User: The target is a bacterial DUF1330 domain-containing protein: MKKSNDKKGYWVAKANVNSPEKQQNYGKLAEAVLEKFKGKFLIRGGRQVTKEGEEYMRNVVVEFPSYKDAVDAYESKEYQDALKVLDGGAERLYAVVEGY
The starting binder is a nanobody: QVQLQESGGGLVQAGGSLRLSCAASGSTLEVLIMGWYRQAPGKEREFVAAIQDGLRAKYADSVKGRFTISRDNAKNTVYLQMNSLKPEDTAVYYCAVDLQGSYTQAYWGQGTQVTVSS

Folding the sequences together gives this model.
Amino acid sequence: MKKSNDKKGYWVAKANVNSPEKQQNYGKLAEAVLEKFKGKFLIRGGRQVTKEGEEYMRNVVVEFPSYKDAVDAYESKEYQDALKVLDGGAERLYAVVEGY
Amino acid sequence: QVQLQESGGGLVQAGGSLRLSCAASGSTLEVLIMGWYRQAPGKEREFVAAIQDGLRAKYADSVKGRFTISRDNAKNTVYLQMNSLKPEDTAVYYCAVDLQGSYTQAYWGQGTQVTVSS
Repeated sequence: MKKSNDKKGYWVAKANVNSPEKQQNYGKLAEAVLEKFKGKFLIRGGRQVTKEGEEYMRNVVVEFPSYKDAVDAYESKEYQDALKVLDGGAERLYAVVEGY
Repeated sequence: QVQLQESGGGLVQAGGSLRLSCAASGSTLEVLIMGWYRQAPGKEREFVAAIQDGLRAKYADSVKGRFTISRDNAKNTVYLQMNSLKPEDTAVYYCAVDLQGSYTQAYWGQGTQVTVSS
């Protein structure tokens, strides 16, 4: 049984890209945030098949050392600035989730 | 590096049809995502349609029912069949491909002009 402070944190997202330029510029800034908060892509738009529910073009999973790290990364100034660069360039469902 | 060449653009009367194609070359890797985007004068580039291997095609609401995207994986070629064209479809149409689905290294063509006269 894992202790609560040993559990990882996750960004879990589905996205449809409306502007590849904005997505690319956002992505460069977001990668710096991941490096700062020790986030690792586990899934980054890989091949997918939607079995149920609404289909999105890509799925993303980023793993962080803890749930708090995942929350802090999302709420950081650096990431919020990246979101301003994204500026509607992707339609996203985005959650910060504690791992099992 | 991936090279992209769009073709099939031109001038067409409203209500008409055009078929765009885009061939990707310069990589032996399978192209994961192929799509079409367009940019009208004075506007931002916008999504039109995209297709992934194993997924249903995705369309912008403005083109659903009129445009059809398809791909030939053996040729790394994507097509856009555009029917019932309207003056507001006038734009430069860009092919885009993404080998990894990340868009950090998305590749773009130079575009092909589509002009729909009223």
How does it sit?

Reply: All structures and binding effects here are computed, not measured. Numbering runs sequentially along each chain, without an antibody scheme.

In CDR1, E30 forms a salt bridge with target R47, and L32 lies against target G46 and R47. CDR2 covers target Q48, V49, E55 and M57, while CDR3 reaches target R44, R58 and the helix bearing P20, Q23 and Q24. Framework Y37 and W108 also meet target P20, F47 meets target N18, and E44 pairs with target K22.

User: What does the first trial, S102D+Y103D in CDR3, do?

Reply: Beforehand, S102 touches target R44, and Y103 lies against target V17, P20, Q23 and R58. The variant is predicted to bind better and becomes the current lead. D102 finds no steady partner, but D103 forms salt bridges with target R44 and R58. That pairing plausibly outweighs the lost ring and the like charge of nearby target E31, though neither substitution is isolated.

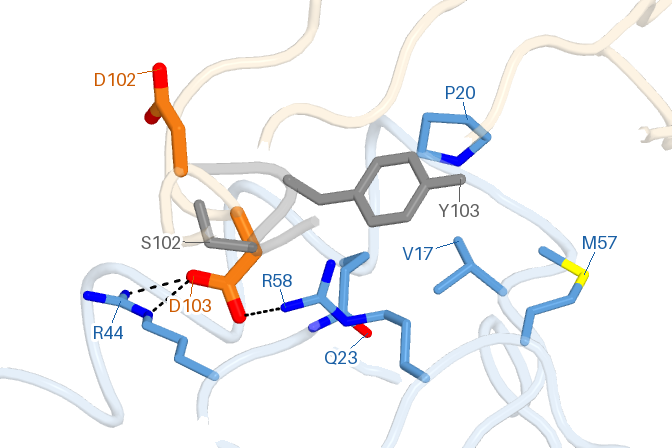
S102D+Y103D with old side chains in gray, new ones in orange, and target residues including R44 and R58 in blue. Throughout, dashed lines are the polar contacts of just the one model drawn; some don't hold up in repeat predictions, and the text doesn't count them.

User: What about adding K58R+Q100L+T104Y?

Reply: CDR2's K58 touches target N16. In CDR3, Q100 grazes target R44 and G46, while T104 meets target G27 and E31 and hydrogen-bonds to Q24 through its backbone. Predicted affinity increases greatly, and all three are carried forward. The pose shifts: binder R58 hydrogen-bonds to target N18 and the V17 backbone, L100 settles on target G46, and Y104 lies against target R58. Arginine's extra hydrogen bonds and the larger nonpolar surfaces may all contribute.

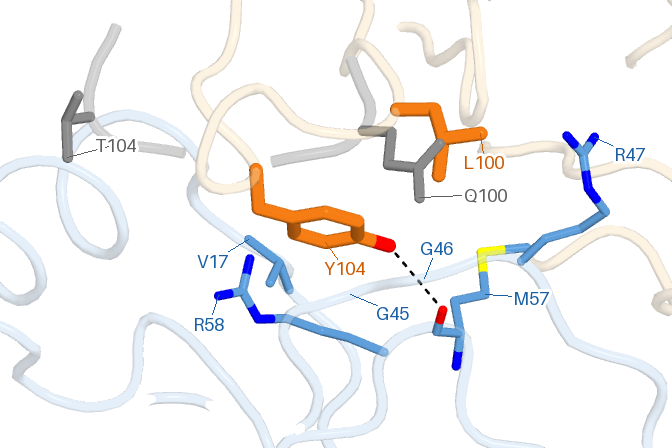
Q100L+T104Y near target G46 and R58, with the old binder overlaid on the new pose.

User: How does L32V+L100P fare?

Reply: L32 skims target G45, G46 and R47, and L100 rests on target G46. Predicted binding is weaker, so both leucines stay. V32 and P100 still contact that loop, but binder E30 loses its salt bridge to target R47. A shorter side chain and a stiffer CDR3 may seat the loops differently.

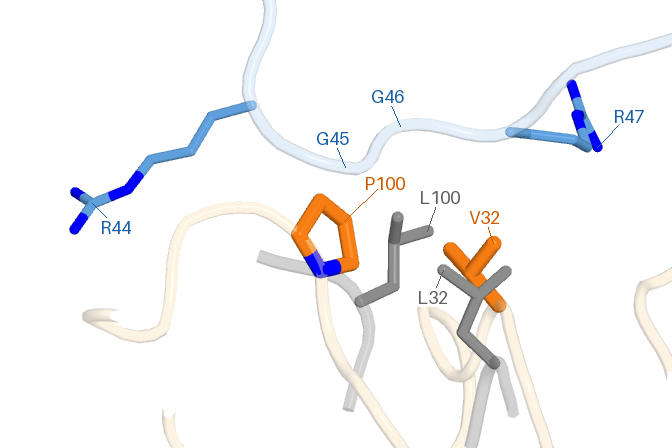
L32V+L100P beside target R44, G45, G46 and R47.

User: And D53N+L55K+R56G+L100I?

Reply: In CDR2, D53 has no steady partner, L55 lies against target Q48, E55 and M57, and R56 contacts target E55. L100 sits on target G46. The set is predicted to destabilize the complex and is dropped. K55 makes no lasting contact, and N53, G56 and I100 only brush the target. Lost leucine packing is a possible cause.

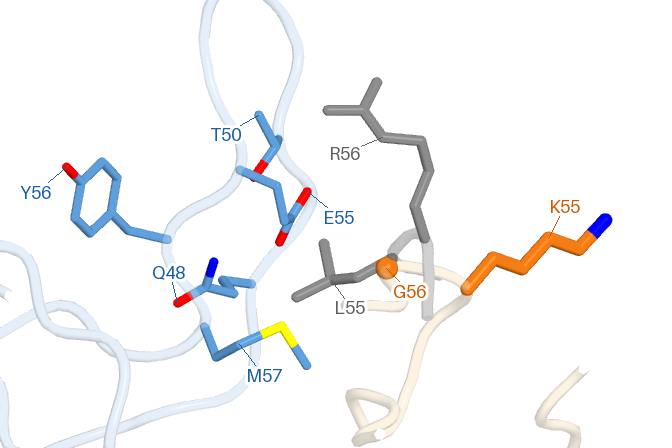
L55K+R56G near target Q48, E55 and M57.

User: L32 only skims the target's G45 to R47 loop. What happens with L32N alone?

Reply: It is predicted to bind much worse, so the current lead stands. N32 just grazes target G45, and in CDR2, L55 loses target M57 and R56 its backbone hydrogen bond to target E55. Leucine's own light contacts hardly explain such a drop; it may help position the neighboring loops.

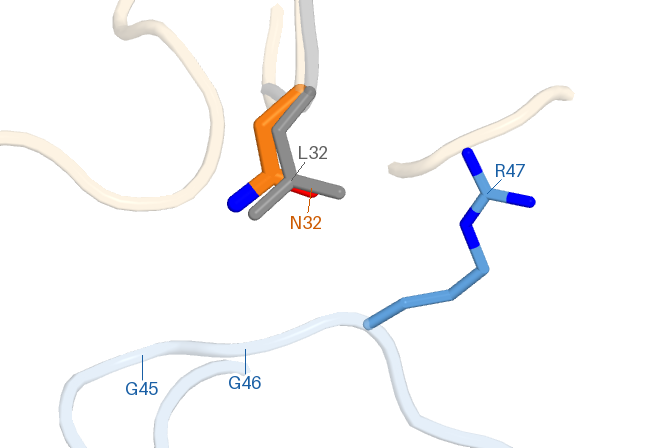
L32N beside target G45, G46 and R47.

User: What comes of L55Y+D103S+Y104S?

Reply: L55 covers target Q48, E55 and M57, D103 pairs with target R44, and Y104 rests on target R58. Predicted affinity decreases sharply, and none is kept. Y55 and S103 have no steady contacts, and S104 scarcely reaches target Q24. Giving up both charge pairing and packing is probably costly.

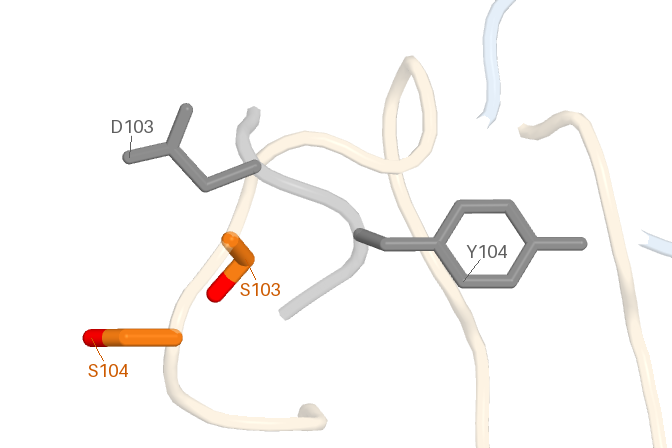
D103S+Y104S with the old binder overlaid on the new pose and no target residue close enough to draw.

User: Q52 in CDR2 lightly touches target G46, Q48 and M57. What does Q52N do?

Reply: It is predicted to stabilize the complex and joins the current lead. N52 hydrogen-bonds to target E55 and lies against M57. Binder D53 gains a salt bridge with target R47, which L32 and L100 now contact too, although L55 loses some packing. The shorter amide seems to let the loops settle around that arginine.

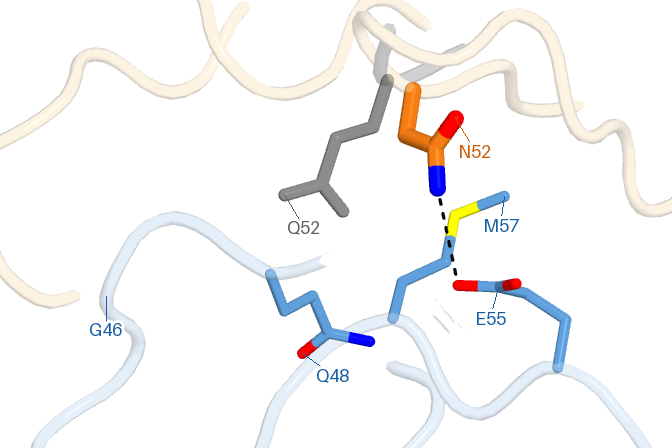
Q52N among target G46, Q48, E55 and M57.

User: With N52 touching target E55 and M57, how does N52L compare?

Reply: Predicted binding is far weaker, and asparagine stays. L52 still meets target M57 but cannot hydrogen-bond to E55, and binder L100 loses target R47. The sizes are similar, which suggests this spot suits a small polar group.

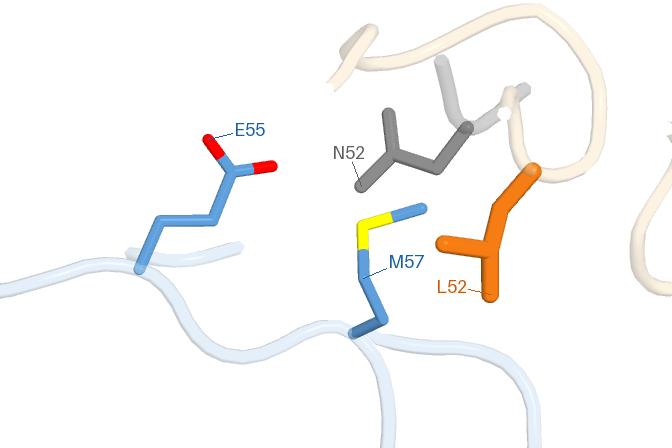
N52L beside target E55 and M57.

User: What about V31I+D102S+A106T?

Reply: Neither V31 in CDR1 nor D102 has a steady contact, and CDR3's A106 touches target P20. Predicted affinity is essentially unchanged, so the current lead remains. I31 and S102 are just as unengaged, and T106 keeps target P20. The salt bridge to target R58 passes from binder D103 to D98, perhaps an even trade.

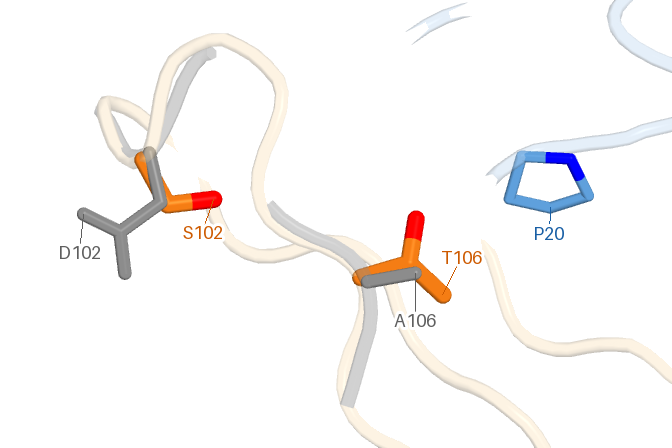
D102S+A106T with target P20.

User: And I33M+D53S+D103Q?

Reply: CDR1's I33 rests on target M57, D53 pairs with target R47, and D103 with target R44 and R58. This variant is predicted to bind far worse and is set aside. M33 keeps its contact, but S53 only grazes target R47, and Q103 target R44. Removing two acids facing arginines is the likely cost, even though binder D98 picks up target R58.

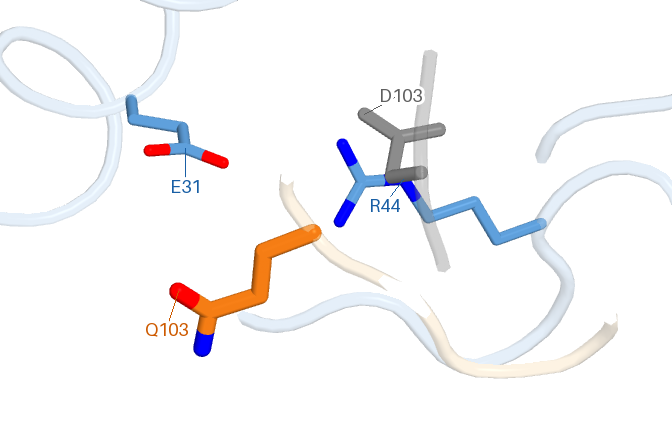
D103Q near target E31 and R44, with the old binder overlaid on the new pose.

User: How does L32F+R58P+D103E turn out?

Reply: L32 lies against target R47. Binder R58 touches target N16 and M57 and hydrogen-bonds to N18, while D103 bridges target R44 and R58. The trio is predicted to destabilize the complex greatly and is discarded. F32 makes only glancing contacts, P58 lacks the hydrogen bond, and E103 touches target R44 without a salt bridge. Charge alone may not suffice at 103, though any of these could be responsible.

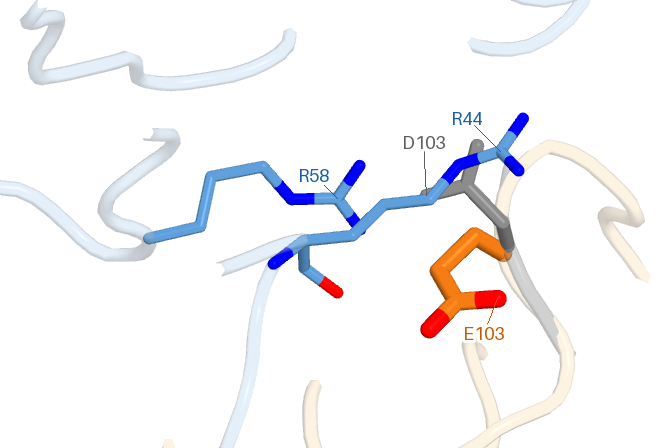
D103E beside target R44 and R58.

User: What does G54A+R56G+D102S give?

Reply: G54 in CDR2 and D102 lack steady contacts, while R56 has a salt bridge with target E55. Predicted affinity increases, making this the current lead. A54's methyl reaches target V49, and binder A50 and D53 gain packing against target M57 and R47, respectively. S102 stays unengaged. A snugger CDR2 may compensate for G56 giving up the salt bridge and N52 losing its hydrogen bond. R56G also appeared in a losing set, so its own effect is unclear.

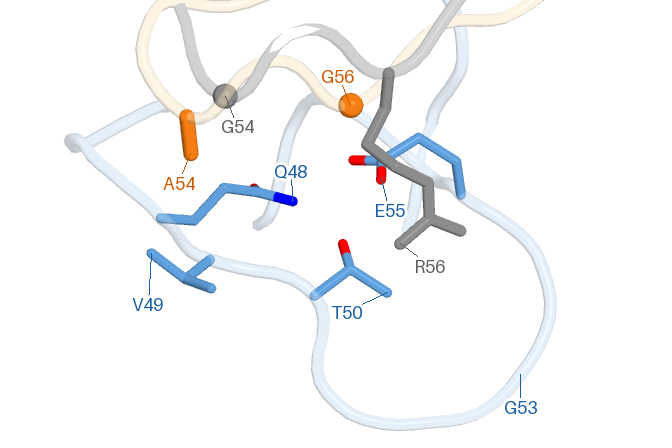
G54A+R56G near target Q48, V49 and E55.

User: What happens with E30Q+N52K+D103Y+Y104H?

Reply: E30 pairs with target R47, N52 skims target Q48, E55 and M57, and D103 bridges target R44 and R58. Y104 lies against target V17, P20, Q23 and R58. Predicted binding is much weaker, so none is adopted. K52 hydrogen-bonds to the target backbone at G46 and M57, and H104 to target E31 and R44. These bonds apparently cannot replace the salt bridges missing at Q30 and Y103, or tyrosine's packing at 104.

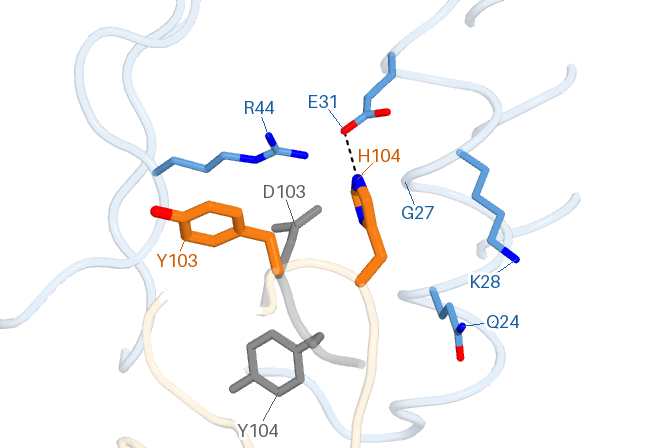
D103Y+Y104H near target Q24, E31 and R44, with the old binder overlaid on the new pose.

User: D53 pairs with target R47, and A57 in CDR2 brushes target E55 and M57. What about D53E+A57T?

Reply: It is predicted to bind about as well, and the current lead is retained. E53 keeps the salt bridge and T57 remains peripheral, so either acid seems to serve at 53. Binder N52 regains its hydrogen bond to target E55 without evident benefit.

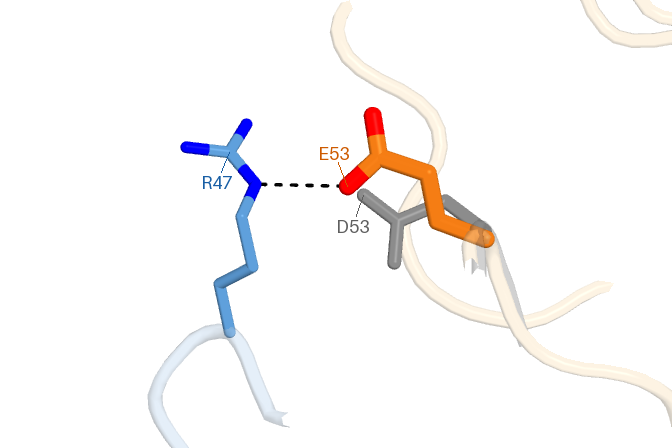
D53E beside target R47.

User: And D98T+S102A+Q105E+A106T, all in CDR3?

Reply: D98 and S102 have no steady partners, Q105 grazes target Q24, and A106 touches target P20. The set is predicted to stabilize the complex and is carried forward. A102 lies against target R44 and hydrogen-bonds to it through its backbone, while T98, E105 and T106 behave like their predecessors. The new contact may help, but D103 loses its salt bridge to target R44, so contacts only partly explain the gain.

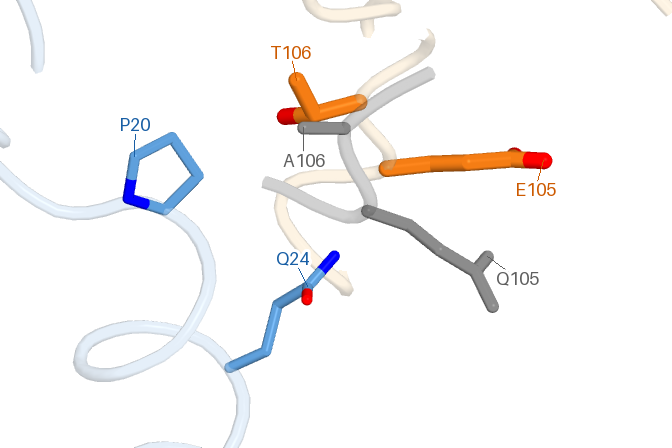
Q105E+A106T near target P20 and Q24.

User: Y104 lies against target V17, P20, Q23 and R58, with a backbone hydrogen bond to Q24. What does Y104R do?

Reply: Predicted affinity decreases, and tyrosine stays. R104 leaves that patch and puts a positive charge near target R44 and R58, while binder A102 and L100 lose some packing. Repulsion and the missing ring probably both count.

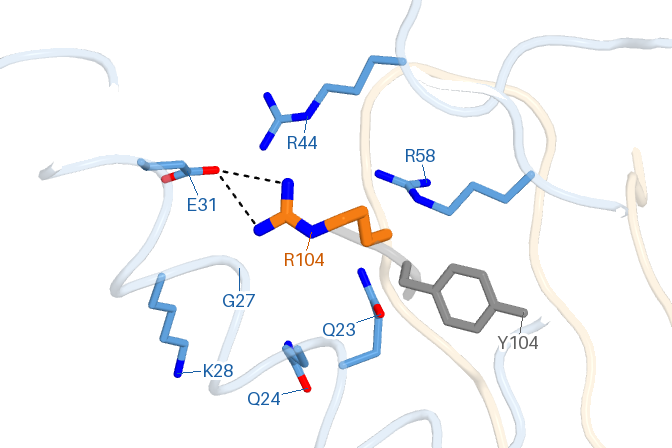
Y104R near target Q23, Q24, R44 and R58.

User: Which design is best overall?

Reply: The one carrying Q52N+G54A+R56G+K58R+D98T+Q100L+S102A+Y103D+T104Y+Q105E+A106T. It has a confidently modelled interface and is predicted to bind far better than the start.
Its sequence is: QVQLQESGGGLVQAGGSLRLSCAASGSTLEVLIMGWYRQAPGKEREFVAAINDALGARYADSVKGRFTISRDNAKNTVYLQMNSLKPEDTAVYYCAVTLLGADYETYWGQGTQVTVSS

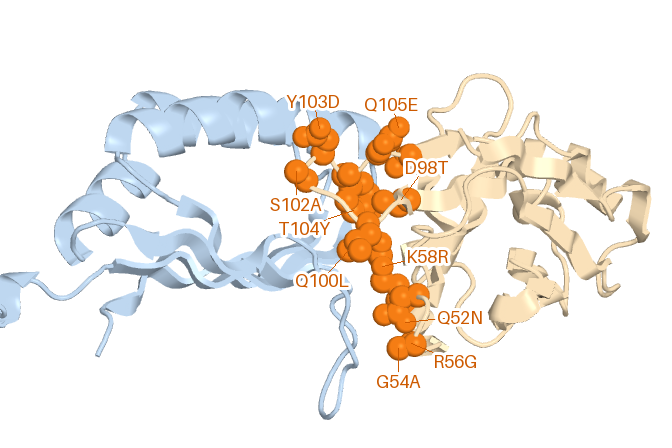
The whole final complex, with the target pale blue, the binder pale orange, and side chains that differ from the start as orange spheres.

User: So what does this target want from a binder?

Reply: The predictions favor surrounding target R47 with acids at binder 30 and 53 and leucines at 32 and 100. They favor a small amide at 52 near target E55, alanine at 54 against target V49, and arginine at 58 to hydrogen-bond with target N16, V17 and N18. Binder I33 and A50 cover target M57, while Y37, T106 and W108 surround target P20.

In CDR3, they favor tyrosine at 104 against target V17, P20, Q23 and R58, and accommodate alanine at 102 beside target R44. Aspartate looks preferable at 103: every set replacing it is predicted to bind much worse, although its salt bridges are absent from the final model.

Single substitutions give the clearest predicted warnings: avoid asparagine at 32, leucine at 52 and arginine at 104. Combined trials also caution against neutralizing the acids that face the target's arginines or replacing L55.